User: A phenylalanine on a strand of this target lies between the binder's two helices. The target is a coenzyme Q-binding protein COQ10 START domain-containing protein from a Gemmatimonadota bacterium, possibly just one domain of it.

Target sequence: MTVHTLNRKQLVPGKISDVFRFFENPLNLERITPPWLSFRVVSSTDTTVQLGTRISYRLHWKHFPLNWDSRISAYQKDIGFTDEMTHGPYRSWYHRHLFRSVEGSIEMTDTVHYSLPLGPIGNLVNSLIIRQQLESIFDYRKQAIEEIFGISDT

Starting 64-residue minibinder: DKEKEEEMKEEAKDYVETMKELLKEFKKAAEKGNEKKAKKTLFEMIEVFIYFVFYYANYLRQLQ

What surrounds that residue?

Model: It is the target's F64, on strands that also carry W61 and L66. Nearby loops present K62, G88 to Y90 and L116 to L118, while V125, I129, I130 and Q133 are helical. All structures and outcomes here are computed, with nothing measured in a lab. Each variant is compared with the parent, the best design so far, and every replacement is in the binder.

User: What does Q62E, near the end of helix 2, do?

Model: It ranks level with the parent. Neither side chain makes lasting contact with the target, which may be why the added charge matters little. Binder E11 picks up a hydrogen bond to target H87, but the parent stays.

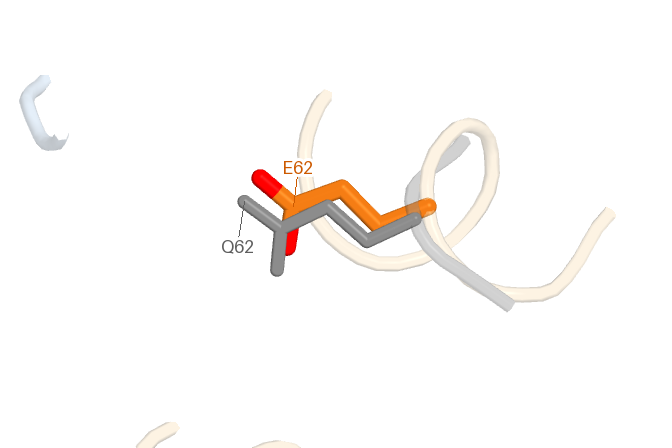
Q62E, with the old side chain gray and the new one orange; target residues, blue in these close-ups, are too distant to appear here. Here and below, any dashes link polar atoms that lie close in one sampled model; a bond that most other predictions lack is treated as absent in the text.

User: And E47K+I50T, both in helix 2?

Model: Together they bring a large predicted loss. In the parent, E47 hydrogen-bonds to target W61 and Q133, and I50 rests against target V125. The variant cannot be placed reliably, so its contacts are unknown. Charge reversal and a smaller hydrophobic surface are both plausible causes, and this pair cannot separate them.

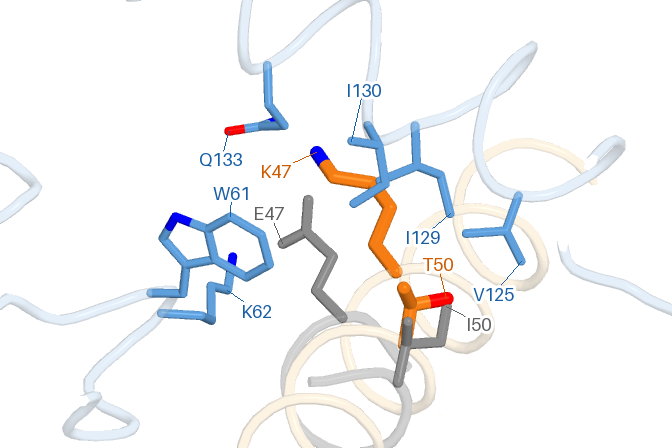
E47K+I50T with target W61, K62, V125, I129, I130 and Q133.

User: How does E7D fare in helix 1?

Model: The ranking hardly moves. E7 only grazes target H87, and the shorter aspartate has no persistent contact, so there seems little to lose.

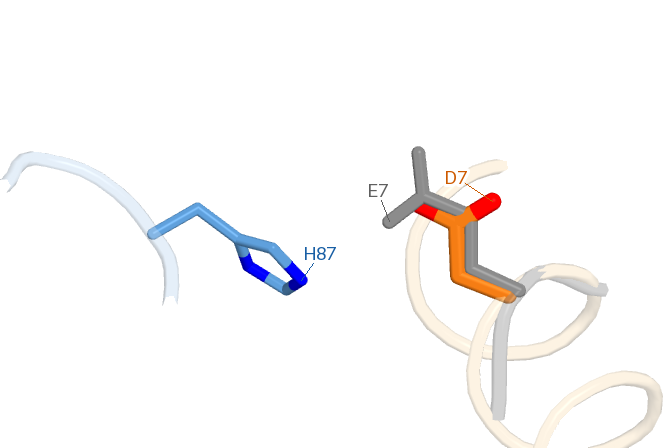
E7D beside target H87.

User: What about N58W in helix 2?

Model: It is predicted to destabilize the complex severely. N58 hydrogen-bonds to the backbone of target G88, P89 and Y90, and with tryptophan no dependable binding arrangement emerges. A compact amide can both donate and accept hydrogen bonds along a loop, whereas a bulky indole probably cannot fit or replace them.

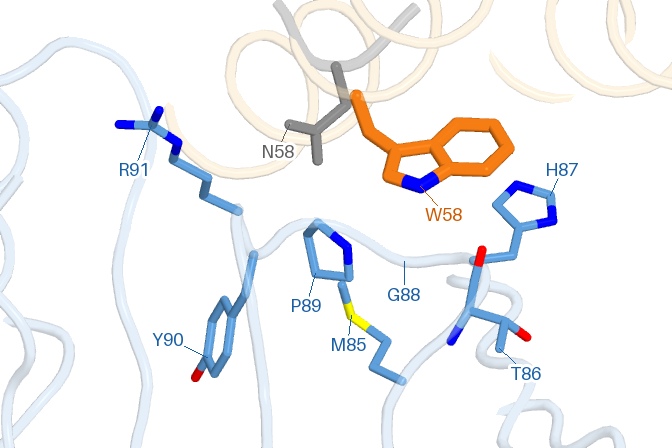
N58W with the target stretch from M85 to R91.

User: What happens with E44Q, also in helix 2?

Model: There is no appreciable predicted change. Glutamine still lies against target K62 but gives up glutamate's salt bridge, suggesting that this charge pair contributes little.

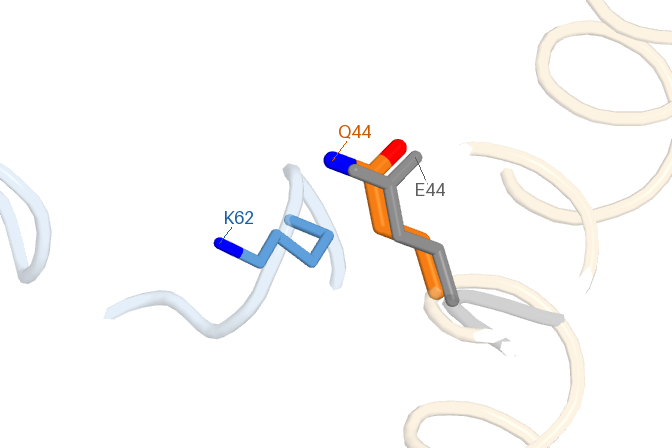
E44Q beside target K62.

User: And T18N in helix 1?

Model: That variant ranks far lower. T18 sits against target F64, while asparagine instead touches target H63 and hydrogen-bonds to its backbone. Binder D14 also loses F64, E44 its salt bridge to K62, and E47 its hydrogen bond to W61. Although binder Y55 gains contact with H87, the fit around F64 appears disturbed.

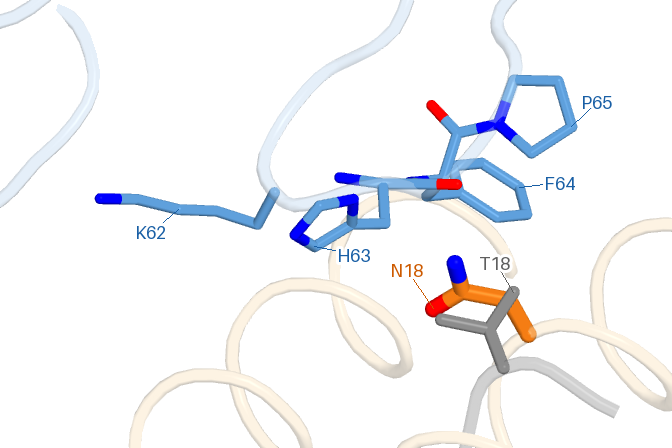
T18N with target K62, H63, F64 and P65.

User: How about F54M in helix 2?

Model: It gives a predicted gain and becomes the parent. Phenylalanine contacts target P89, L116, P117, L118, V125 and I130. Methionine keeps P89, P117 and L118, releases the others and adds Y90. Binder A57 shifts from L118 to P117, which N58 now touches too. A flexible hydrophobic chain may settle between these loops more comfortably than a rigid ring.

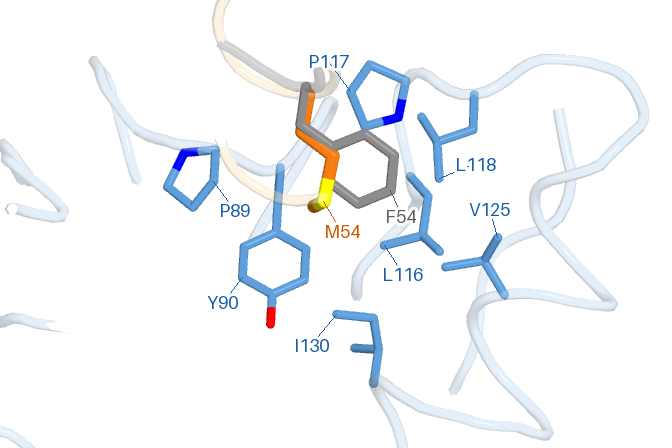
F54M among target P89, Y90, L116, P117, L118, V125 and I130.

User: What does T18V do on that parent?

Model: The predicted loss is large. Threonine contacts target F64, but the valine variant yields no trustworthy placement to compare. Valine has nearly the same shape, with a methyl in place of the hydroxyl, so that hydroxyl may matter.

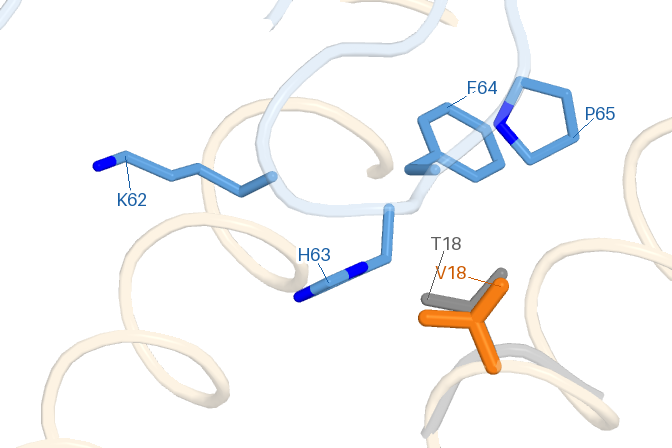
T18V with target K62, H63, F64 and P65.

User: And E21P, within helix 1?

Model: It ranks higher and is carried forward with F54M. Neither residue has a sustained target contact. Elsewhere, binder F43 meets target I129 and E44 loses its salt bridge to K62. Proline usually strains or bends a helix, so a shape change is conceivable, but the contacts do not explain the gain.

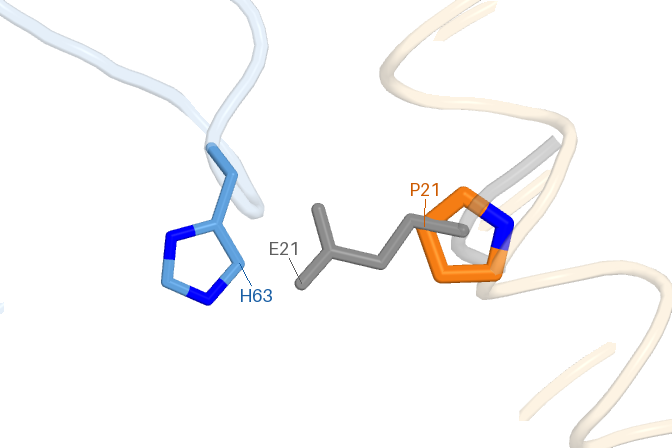
E21P near target H63.

User: What comes of A57D in helix 2?

Model: It is predicted to destabilize the complex greatly. Alanine touches target P117. Aspartate keeps that contact, reaches L118, hydrogen-bonds to its backbone and forms a salt bridge with target R91. Binder V53 also gains L118, and E44 regains its bridge. These additions do not account for the loss, though stripping water from a carboxylate beside a hydrophobic loop could cost more than they repay.

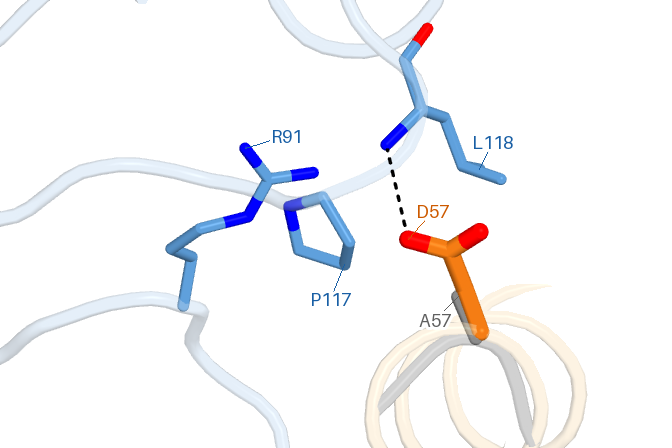
A57D with target R91, P117 and L118.

User: What about Y51I, midway along helix 2?

Model: The variant ranks about the same, so the parent stays. Tyrosine contacts target W61, F64, L66, P89 and I130 and hydrogen-bonds to Q133. Isoleucine retains only W61, F64 and L66. Among other shifts, binder E47 loses its hydrogen bond to Q133, and D14 gains a salt bridge to target R58. Covering the hydrophobic strand residues may be enough, or the new contacts may compensate.

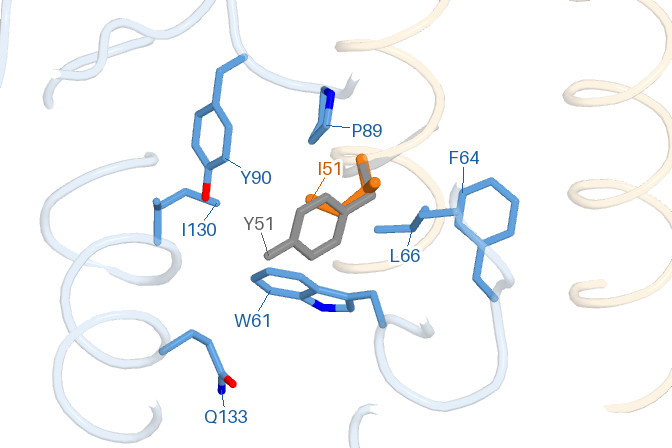
Y51I with target W61, F64, L66, P89, I130 and Q133.

User: And F43V+E47V in the same helix?

Model: This pair ranks lower. V43 lacks phenylalanine's contact with target I129. V47 still touches W61 but cannot make glutamate's hydrogen bonds to W61 and Q133. Binder Y51 also loses packing against P89 and Q133, while E44 regains its salt bridge. Either replacement, or both, could be responsible.

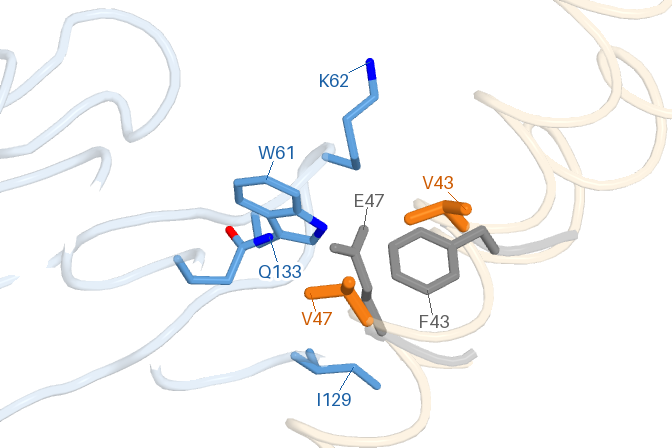
F43V+E47V with target W61, K62, I129 and Q133.

User: How does E44D compare?

Model: It is essentially neutral in the predictions and is not kept. Glutamate in this parent merely touches target K62, whereas aspartate also forms a salt bridge with it, as does binder E47. As with E44Q, charge pairing here seems to count for little.

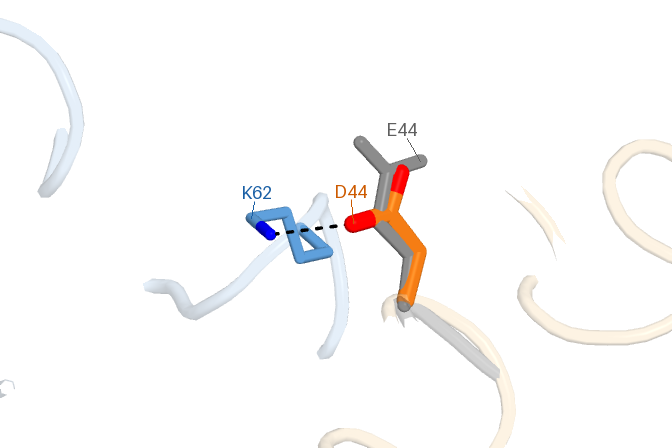
E44D beside target K62.

User: What does T18V do now that the parent includes E21P?

Model: Again it ranks far lower. This time valine is modelled against target F64, like threonine, and also against H63, so lost contact is no explanation. Since asparagine fares badly too, the position may need threonine's particular combination of shape and hydroxyl.

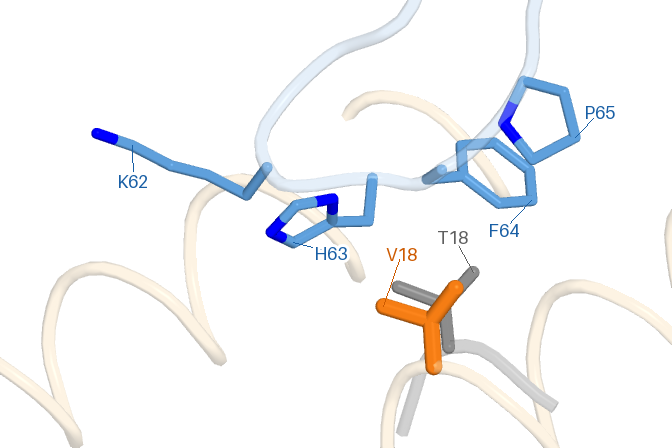
T18V in the E21P-containing parent, with target K62, H63, F64 and P65.

User: And I50H in helix 2?

Model: A large predicted loss follows. Isoleucine lies against target V125, while histidine contacts I130 instead. Binder F43 loses I129, M54 loses L118 and N58 loses its packing against P117. A polar ring probably suits this hydrophobic helix face poorly and unsettles its neighbors.

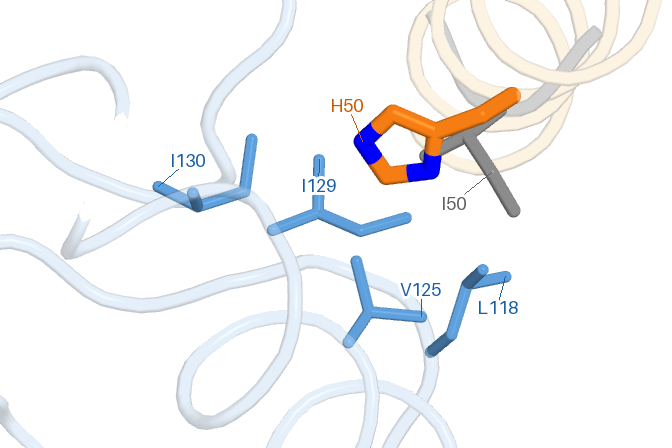
I50H with target L118, V125, I129 and I130.

User: What about E11M+E44D, one in each helix?

Model: The pair is predicted to stabilize the complex and becomes the parent. E11 only brushes target F64 and H87, whereas methionine nestles against F64 and L66. D44 and binder E47 form salt bridges to K62, and F43 loses I129. Because E44D alone is neutral on the same parent, the gain probably comes from methionine covering those hydrophobic residues, though the replacements could cooperate.

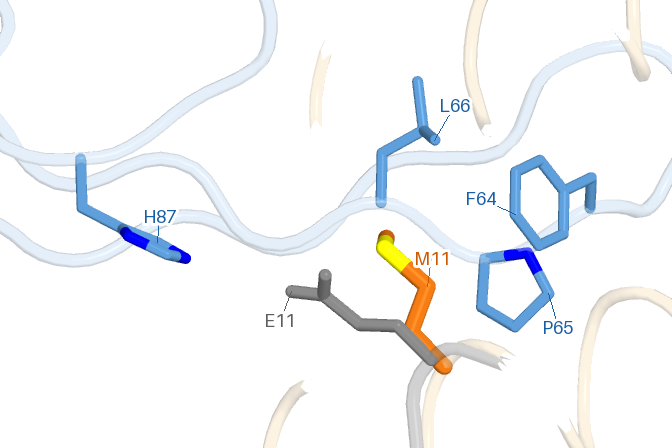
E11M with target F64, P65, L66 and H87.

User: Which design comes out best overall?

Model: The one carrying E11M+E21P+E44D+F54M. It ranks far higher than the starting design, and its interface is predicted with confidence.

Final sequence: DKEKEEEMKEMAKDYVETMKPLLKEFKKAAEKGNEKKAKKTLFDMIEVFIYFVMYYANYLRQLQ

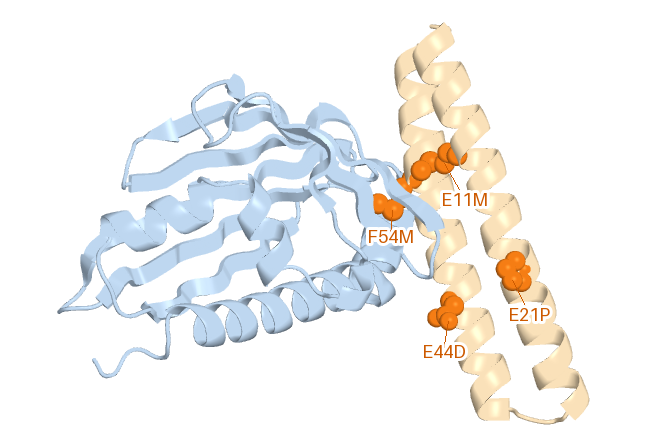
The final complex, with the target pale blue, the binder pale orange and side chains that differ from the start as orange spheres.

User: So what does this target want from a binder?

Model: The predictions favor enclosing target F64, here with binder M11, D14, Y15, T18, V48, Y51 and F52. Methionine appears to suit position 11, and threonine is preferred at 18 over asparagine or valine. Position 51 accepts tyrosine or isoleucine against target W61, F64 and L66.

Along helix 2, they favor a hydrophobic isoleucine at 50 against target V125, a flexible methionine at 54 between the P89 and P117 loops, a small alanine at 57, and asparagine at 58 to hydrogen-bond with the loop backbone. Binder E47, bonded to target W61 and Q133, looks worth retaining, although it is only ever replaced alongside another residue. Proline at 21 is favored for unclear reasons, and positions 7, 44 and 62 tolerate the conservative changes tried.

The predictions argue against histidine at 50, aspartate at 57 and tryptophan at 58. Extra salt bridges bring no reliable predicted gain, so this site seems chiefly to reward well-fitted hydrophobic side chains with a few precisely placed polar ones.